# Designing a minibinder against a DUF1289 protein

The target is a DUF1289 domain-containing protein from Gammaproteobacteria. Its site is a mostly helical surface of charged and nonpolar side chains, bordered by a loop.

Target sequence: MSRLLSTPCIGICSSGMGDDVCRGCKRFAYEVIDWNAYTEQERQLIKERLDNFLIKIITLKLQLVDLKRLMFMLNEEHIAFVQAQSPYLWIYDLLKVRSRQEIDPQTWGFRVHQDHQHLSIQSLHESIEEEFFELSKAHYERYIAPGAVN

Starting design, a minibinder of 91 residues: NNFDEDERRRIYRELREYEREYLRRRDNPDSPRARRGFLLLLLYDLIDDGLLDDEDEQREVYRRIMRGDLDDADEYDRFIRRLFRELLRRQ

Modelled complex:
């Protein structure tokens, strides 16, 4: 999950044309612009916000069933993960990295909830990305944007 | 419960003002996608505020949002009213 901590979005994810949120990293546009000027504490707060959004979205779509199985498969497939992070973030990275492949959730130690079981891995990942973008955008609109209403 | 009738009416008004502002900023405000997006944001707000802290209940509300007939405006309005009443009943 270190991608959000160590690297700003590349120009494809730029929101300079009026987007308030980067579609790639889901940071607010001003956060992408200001990233290199932030302290490590400020970057960590941004990471925690984004991780919390992701965990909420992912836990509503799938359930971790077997942590040992997930860790085993990540190691066998050479997919790096940070043990201190939520396993749901490891699953997010898995779906992103393997989005164009067939993954059997049971083999990887998780179960997709019934409402999403008909989706390919790519479609499941795209669903997560769409909700992540919309949640970040709505958070910006509600709490950050000039004239935000509360 | 923790809410009297005047407070419930105020909360519902604020909810519908928030909904109106959210939908106004969407490309297709009357679409099922826009309506579902608002309902998911409401769900996430309720989880963050601690008003819906049971994971099974969170998942049940999520399932109803994803399965809801949000294409028709009257069905959407009935859906949001029912959801609001149920959430306040749990308080």
């Amino acid at each position: 999950m270190s991608r959000l901590l160590s690297t700003p979005c590349i120009g494809i994810c730029s929101s300079g044309m009026g987007d308030d949120v980067c579609r790639g990293c889901k940071r607010f546009a001003y956060e992408v612009i200001d990233w290199n000027a932030y302290t490590e504490q400020e970057r960590q707060l941004i990471k925690e916000r984004l991780d919390n959004f992701l965990i909420k979205i992912i836990t509503l779509k799938l359930q971790l069933v077997d942590l040992k199985r997930l860790m085993f498969m990540l190691n066998e497939e050479h997919i790096a993960f940070v043990q201190a992070q939520s396993p749901y973030l490891w699953i997010y990275d898995l779906l992103k990295v393997r989005s164009r492949q067939e993954i059997d959730p049971q083999t990887w130690g998780f179960r997709v909830h019934q409402d999403h079981q008909h989706l390919s891995i790519q479609s499941l990942h795209e669903s997560i990305e769409e909700e992540f973008f919309e949640l970040s955008k709505a958070h910006y609109e509600r709490y950050i944007a000039p004239g935000a209403v509360n | 419960n923790n809410f009297d009738e005047d407070e419930r009416r105020r909360i519902y008004r604020e909810l519908r003002e928030y909904e109106r502002e959210y939908l106004r900023r969407r490309d297709n405000p009357d679409s099922p996608r826009a309506r579902r997006g608002f309902l998911l944001l409401l769900l996430y707000d309720l989880i963050d505020d601690g008003l819906l802290d049971d994971e099974d209940e969170q998942r049940e509300v999520y399932r109803r949002i994803m399965r809801g007939d949000l294409d028709d405006a009257d069905e959407y309005d009935r859906f949001i009213r029912r959801l609001f009443r149920e959430l306040l009943r749990r308080q």

All structures and changes in affinity described here are computed, and none has been checked by experiment. Each step makes one or more substitutions in the incumbent, the best design so far. Substitutions are always in the binder, and target residues are identified as such.

## Helices 1 and 2 and their surroundings

Step 1 is R26A. In binder helix 1, R26 forms a salt bridge with target E141 but also lies near the like-charged target K137. Introducing R26A lowers the predicted affinity. The variant cannot be placed reliably on the target, so its contacts are unknown; perhaps the attraction lost outweighs the repulsion relieved.

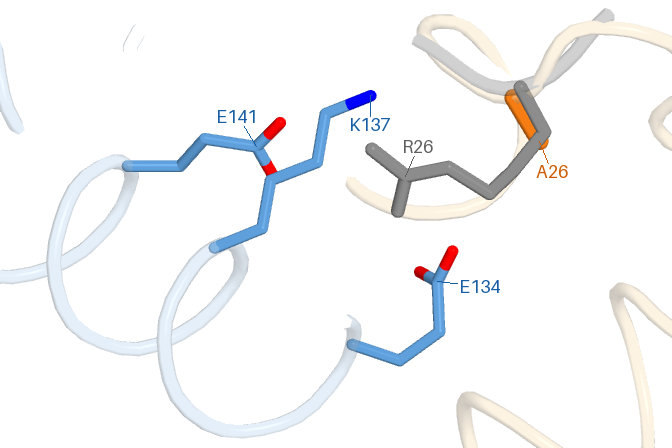
R26A, overlaid on the earlier pose, with the old side chain in gray, the new one in orange and target E134, K137 and E141 in blue. Here and below, any dashes link polar atoms that lie close in one sampled model; some don't hold up in repeat predictions, and the text doesn't count them.

Step 2 is L42F, at a helix 2 position with no lasting target contact. Relative to the incumbent, it makes the design a far better predicted binder, and it is carried forward. F42 has no lasting contact either, but the binder shifts: R33 gains a salt bridge to target E134, and R36 to target E130 and E134. Binder R26 moves away from target K137, while Y44 loses its hydrogen bond to target E131 and D45 its salt bridge to target R142. The larger side chain may act indirectly, by changing how helix 2 sits.

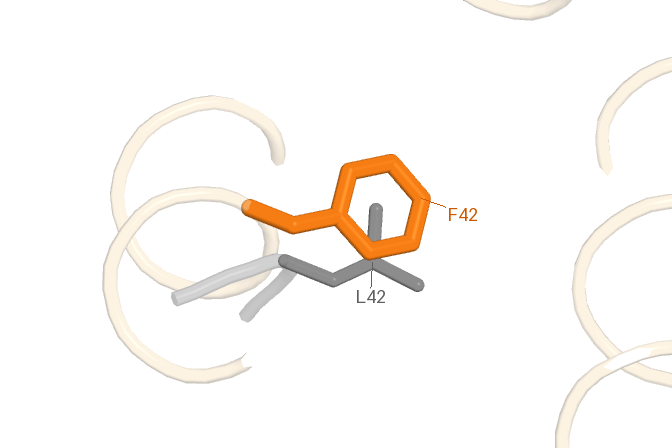
L42F, with no target residue near enough to be drawn.

For step 3, consider R33H+F38I+L41M, all in helix 2. R33 pairs with target E130 and E134, F38 grazes target A138, and L41 nestles among target L135, A138, H139, R142 and Y143. Predicted affinity is greatly lowered. I38 and M41 keep the same neighbors, but H33 merely rests against target E134, and binder D45 loses a hydrogen bond to target Y143. The shorter, mostly neutral histidine is a plausible cause, though the substitutions are not separated.

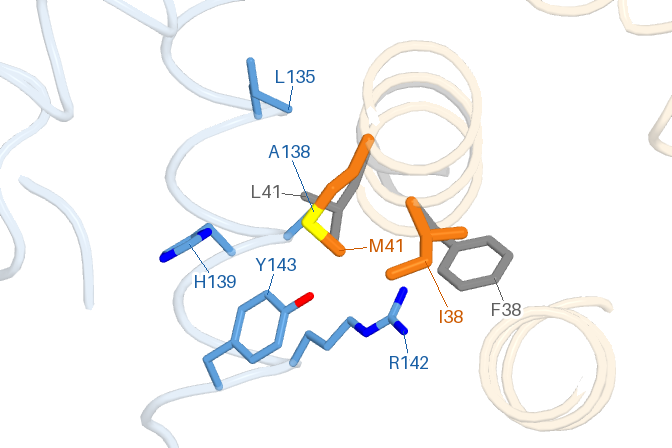
L41M and F38I beside target L135, A138, H139, R142 and Y143.

Step 4 is F84R, in helix 4, where the phenylalanine has no persistent target partner. Introducing it raises the predicted affinity, and the incumbent now carries L42F+F84R. The arginine has no such partner either, so the contacts do not explain the gain.

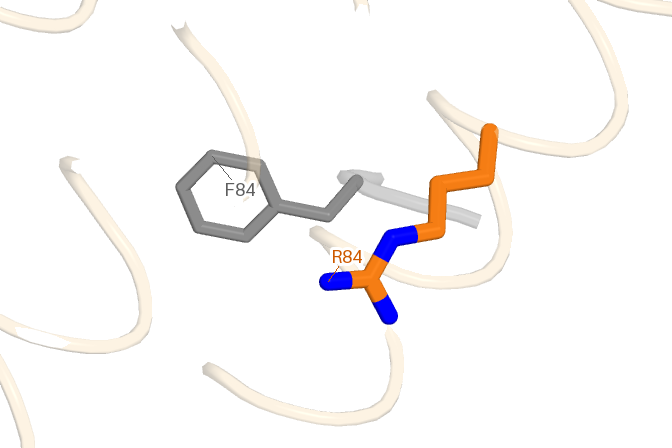
F84R, with the earlier binder overlaid on the new pose and no target residue within drawing range.

Step 5 is I11L+Y18W+L23M, in helix 1. Of these positions only Y18 consistently meets the target, lying against its R142. The result is predicted to be a roughly equivalent binder, and the incumbent stays. W18 keeps that contact, while L11 and M23 add none. Elsewhere, binder E17 loses a salt bridge to target R142, and binder L41 and D45 disengage from target Y143. These conservative changes appear tolerated as a group.

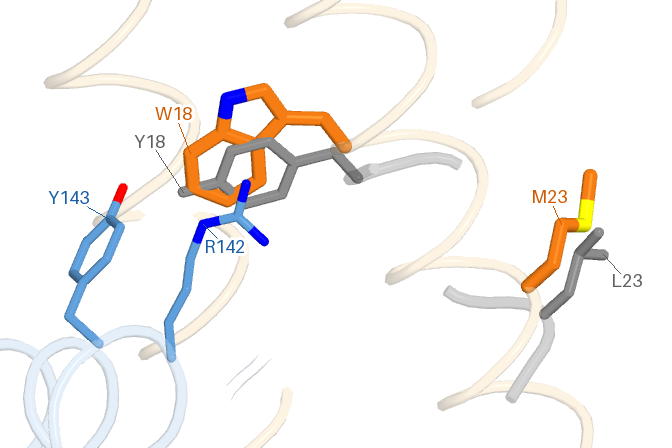
Y18W and L23M, shown with target R142 and Y143.

## The face against the target's helices

For step 6, consider Q58L, in helix 3, where the glutamine only brushes target L60. Relative to the incumbent, modeled affinity falls sharply. L58 does pack against target L60, but the binder shifts, and its E17, R25 and R33 lose salt bridges to target R142, E141 and E134, respectively. A local hydrophobic gain seems to come at the expense of the wider interface.

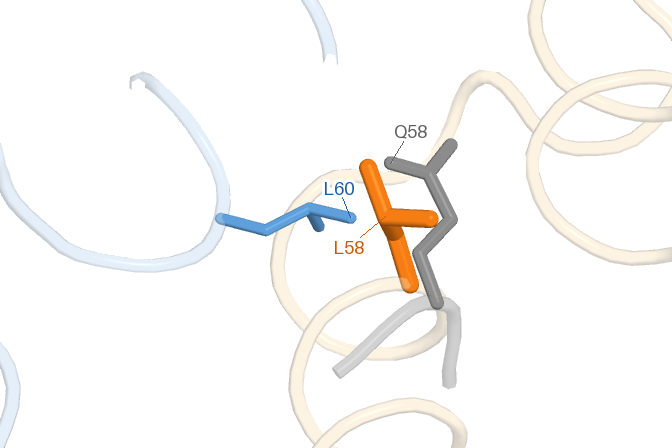
Q58L next to target L60.

Step 7 is Y18W+E21D+L41E. Y18 leans on target R142, E21 has no regular partner, and L41 occupies the patch around target L135 and A138. Introducing the set greatly lowers predicted affinity. W18 stays on target R142, which now pairs with binder D21 and D45 instead of E17. E41 touches target L135 and hydrogen-bonds to target H139, but no longer packs against target A138, R142 or Y143. Burying a carboxylate in place of leucine is costly and may account for much of the loss.

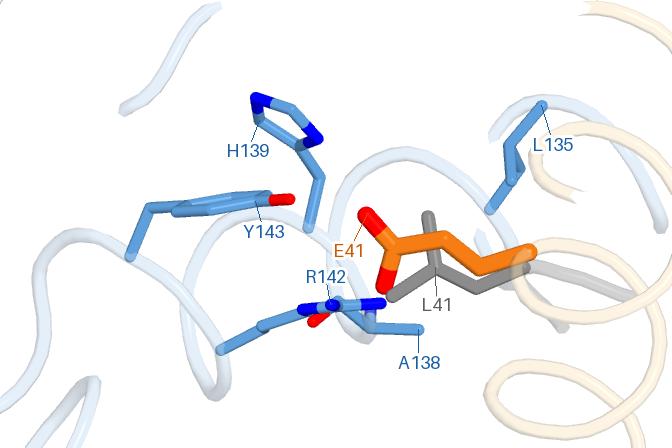
L41E among target L135, A138, H139, R142 and Y143.

Step 8 is G37R, at a helix 2 glycine in marginal contact with target E134 and A138. It makes the design a much poorer predicted binder. R37 packs against target E134, K137 and A138 and forms salt bridges with target E134 and E141. However, binder R36 and R25 lose their bridges to those same glutamates, and binder L40 leaves target E131. The arginine probably crowds a close approach and takes partners already in use.

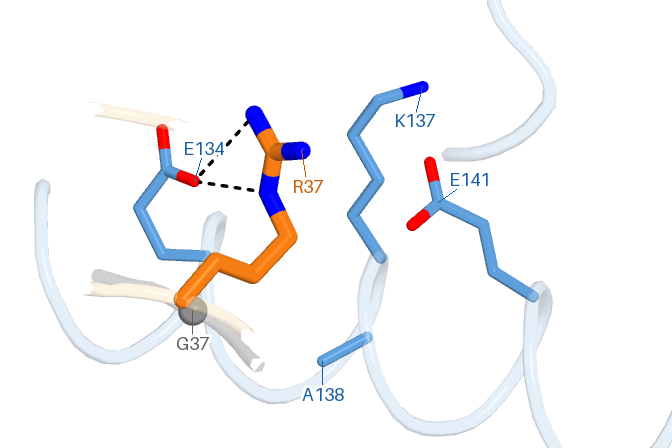
G37R with target E134, K137, A138 and E141.

For step 9, consider E21Y+R36N+Q58I. E21 lacks a stable contact, R36 pairs with target E130 and E134, and Q58 skims target L60. Computed affinity is greatly lowered. Neither Y21 nor N36 holds on to the target, I58 still only skims it, and binder R33 also loses its bridge to target E134. Weaker pairing with the target's acids is a likely contributor, although the other substitutions may share the cost.

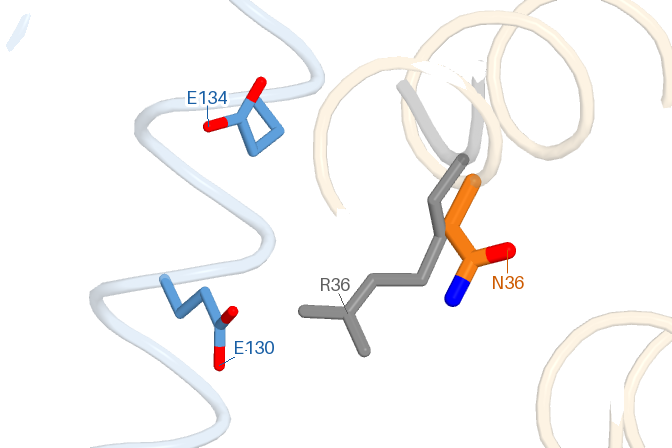
R36N opposite target E130 and E134.

Step 10 is L40K, at a helix 2 leucine that lies against target E131. Introducing it lowers the expected affinity. Despite its opposite charge, K40 scarcely reaches that glutamate. The binder shifts, its R26 replacing R25 as salt-bridge partner of target E141, while E17 and R33 lose bridges to target R142 and E134, respectively. Leucine may suit this spot because it can cover the glutamate's nonpolar stem.

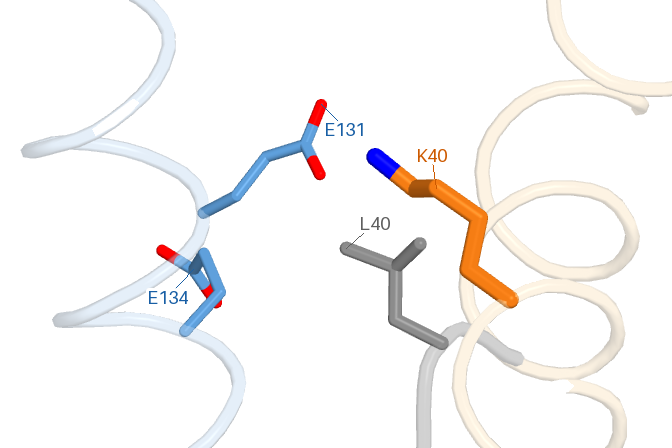
L40K near target E131 and E134.

Step 11 is R36Y, replacing the arginine that pairs with target E130 and E134. Relative to the incumbent, this gives a far poorer predicted binder. Y36 packs against target E134 but cannot form an ion pair, and binder R33 loses its bridge to that residue. Since position 36 changes alone here, the result suggests that aromatic packing cannot stand in for its positive charge.

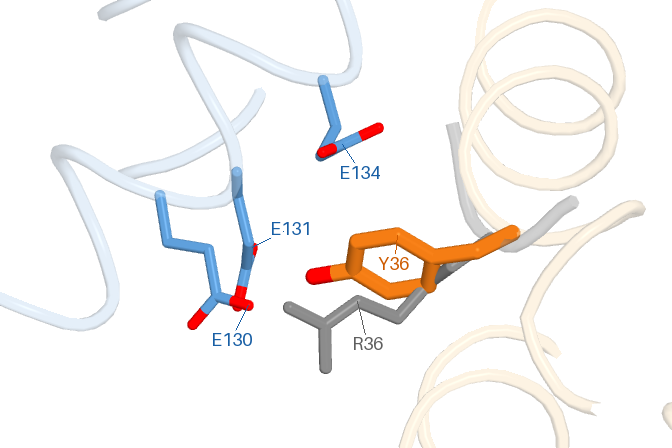
R36Y with target E130, E131 and E134.

## The target's loop and neighboring glutamates

For step 12, consider R63Y, in helix 3, where the arginine packs and forms a salt bridge with D115 of the target's loop. Predicted affinity is essentially unchanged, and the substitution is not kept. Y63 lies against target D115 and H116, with hydrogen bonds to target H116 and the backbone of target L60. These contacts apparently compensate for the lost ion pair.

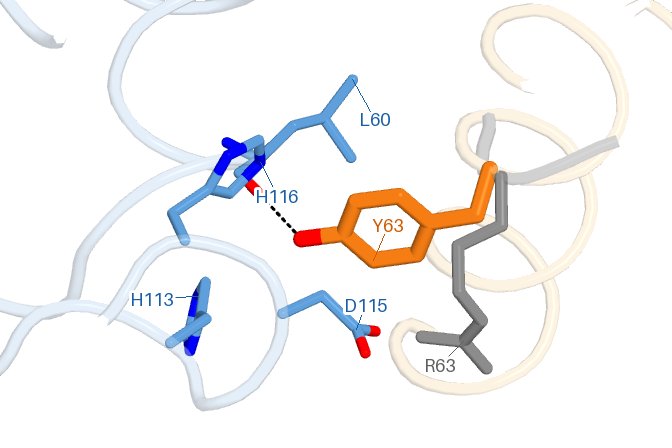
R63Y beside target L60, H113, D115 and H116.

Step 13 is R33E. Binder R33 pairs with target E130 and E134, though it also sits near the positive target R23. Introducing the charge reversal greatly lowers predicted affinity, and no dependable bound arrangement emerges. Repulsion from the target's glutamates probably outweighs any attraction to its R23.

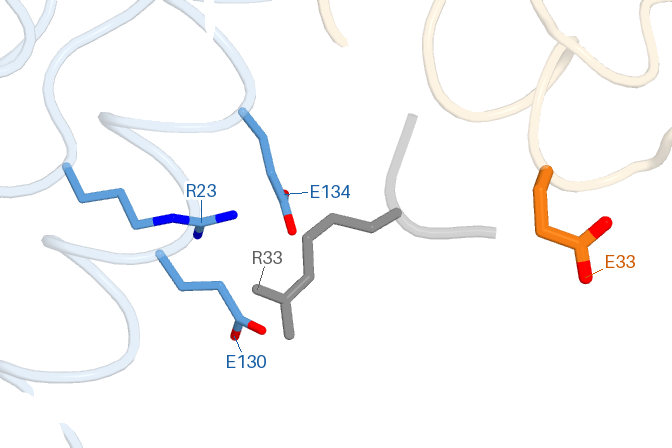
R33E, overlaid on the earlier pose, with target R23, E130 and E134.

Step 14 is M66H, at a helix 3 methionine in light contact with target E131. It yields a binder predicted to be about equivalent, so the incumbent stands. H66 packs against target E131 and hydrogen-bonds to it. The new bond may only repay the cost of removing water from the polar groups.

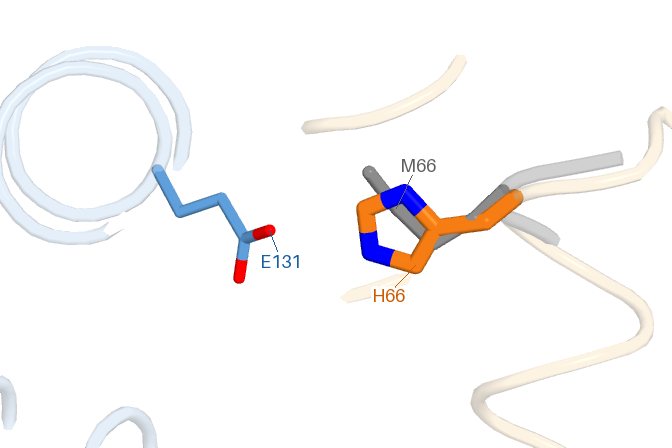
M66H next to target E131.

For step 15, consider Y62K. This helix 3 tyrosine packs against target L60 and E131 and hydrogen-bonds to target K61 and E131. Modeled affinity is greatly lowered. K62 still touches target L60 and forms a salt bridge with target E131, but it brings positive charge close to target K61. A neutral ring with a hydroxyl that both donates and accepts hydrogen bonds seems better suited to lying between opposite charges.

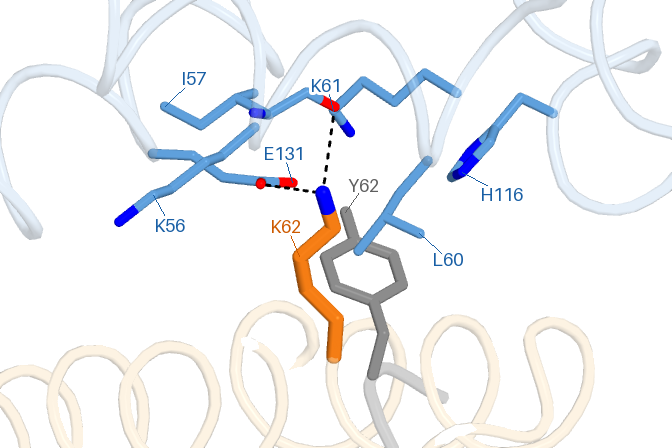
Y62K among target K56, I57, L60, K61, H116 and E131.

## Along helix 2 and its flanks

Step 16 is E17R+R33E+L40I. E17 pairs with target R142, R33 with target E130 and E134, and L40 rests on target E131. Introducing these together sharply lowers predicted affinity. The variant's placement is too uncertain to read contacts from. Both reversals would set like charges face to face, and R33E alone already causes a large predicted loss, so little can be concluded about E17R or L40I.

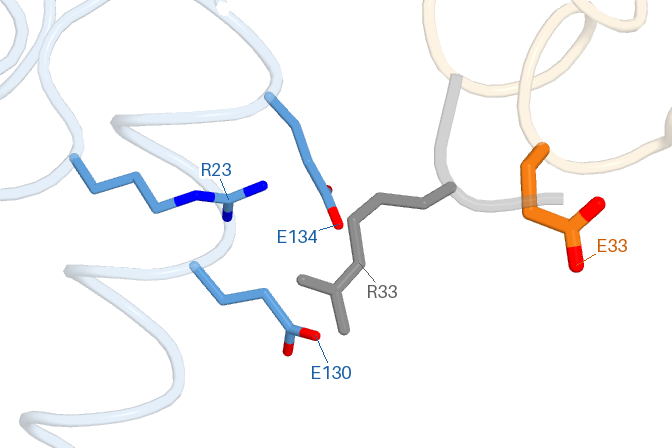
R33E from the combined variant, overlaid on the earlier pose, with target R23, E130 and E134.

Step 17 is Y18W+Y44V+R82F. Y18 lies against target R142, Y44 in helix 2 against target K56, I57, L60 and L135, and R82 in helix 4 has no sustained contact. The set makes the design a better predicted binder and joins L42F+F84R in the incumbent. V44 keeps target K56 and L135 and exchanges target I57 and L60 for F53, while binder I47 now reaches target K56. W18 remains on target R142, and F82 adds no contact. The compact valine may allow a closer fit, but no variant isolates its contribution.

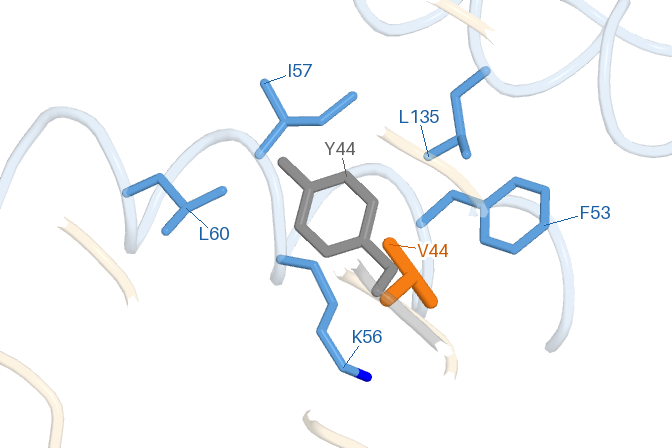
Y44V with target F53, K56, I57, L60 and L135.

For step 18, consider R33E+D45E+M66L. R33 pairs with target E130 and E134, D45 hydrogen-bonds to target Y143, and M66 packs against target E131. Relative to the incumbent, predicted affinity is greatly lowered. E45 preserves the hydrogen bond and L66 brushes target H116 and E131, while E33 loses the salt bridges and only grazes target E134. In line with step 13, the charge reversal is the likeliest cause.

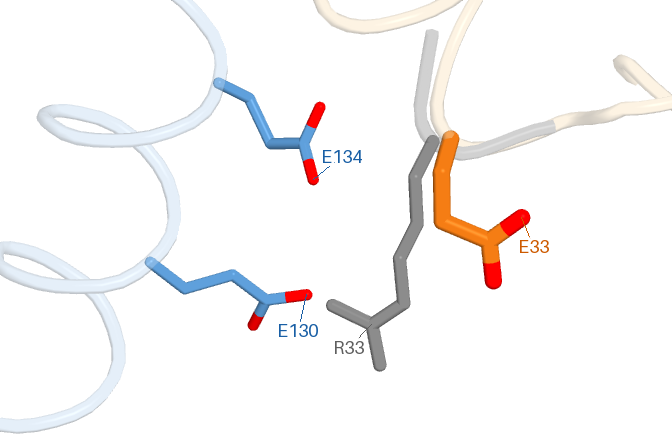
R33E opposite target E130 and E134.

## The interface as a whole

The best design is that of step 17, carrying Y18W+L42F+Y44V+R82F+F84R. It is predicted to bind far better than the starting design, through a confidently modeled interface.

Final sequence: NNFDEDERRRIYRELREWEREYLRRRDNPDSPRARRGFLLLFLVDLIDDGLLDDEDEQREVYRRIMRGDLDDADEYDRFIRFLRRELLRRQ

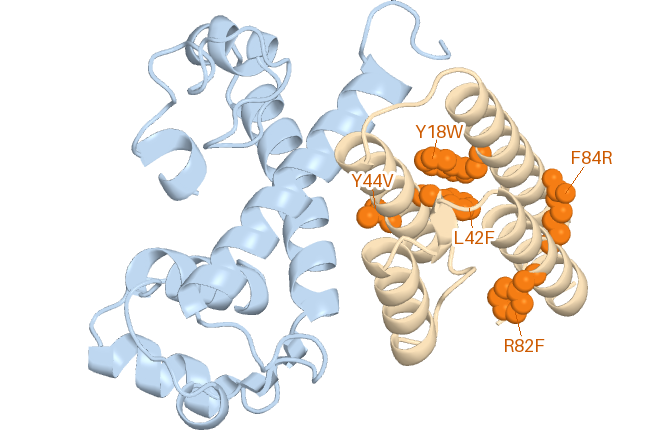
The final complex, with the target in pale blue, the binder in pale orange and side chains that differ from the start as orange spheres.

The predictions favor an interface carried by binder helices 2 and 3. They favor arginines at 33 and 36 facing target E130 and E134, leucine at 40 against target E131, and tyrosine at 62 between target K61 and E131. On the weaker evidence of combined substitutions, they favor a nonpolar residue at 41 in the patch around target L135 and A138, and a compact one at 44 near target F53. Binder D45 and D48 add polar links to target Y143 and K56, respectively, and an aromatic residue at 18 covers target R142. Positions 63 and 66 are more forgiving, accepting tyrosine and histidine, respectively. Away from direct contact, phenylalanine is favored at 42 and arginine at 84.

The predictions disfavor removing or reversing the positive charges that face the target's glutamates, trimming R26 to alanine, and placing lysine at 40 or 62 or, probably, an acid at 41. They also favor keeping glycine at 37 and glutamine at 58, where added contacts come with the loss of existing salt bridges.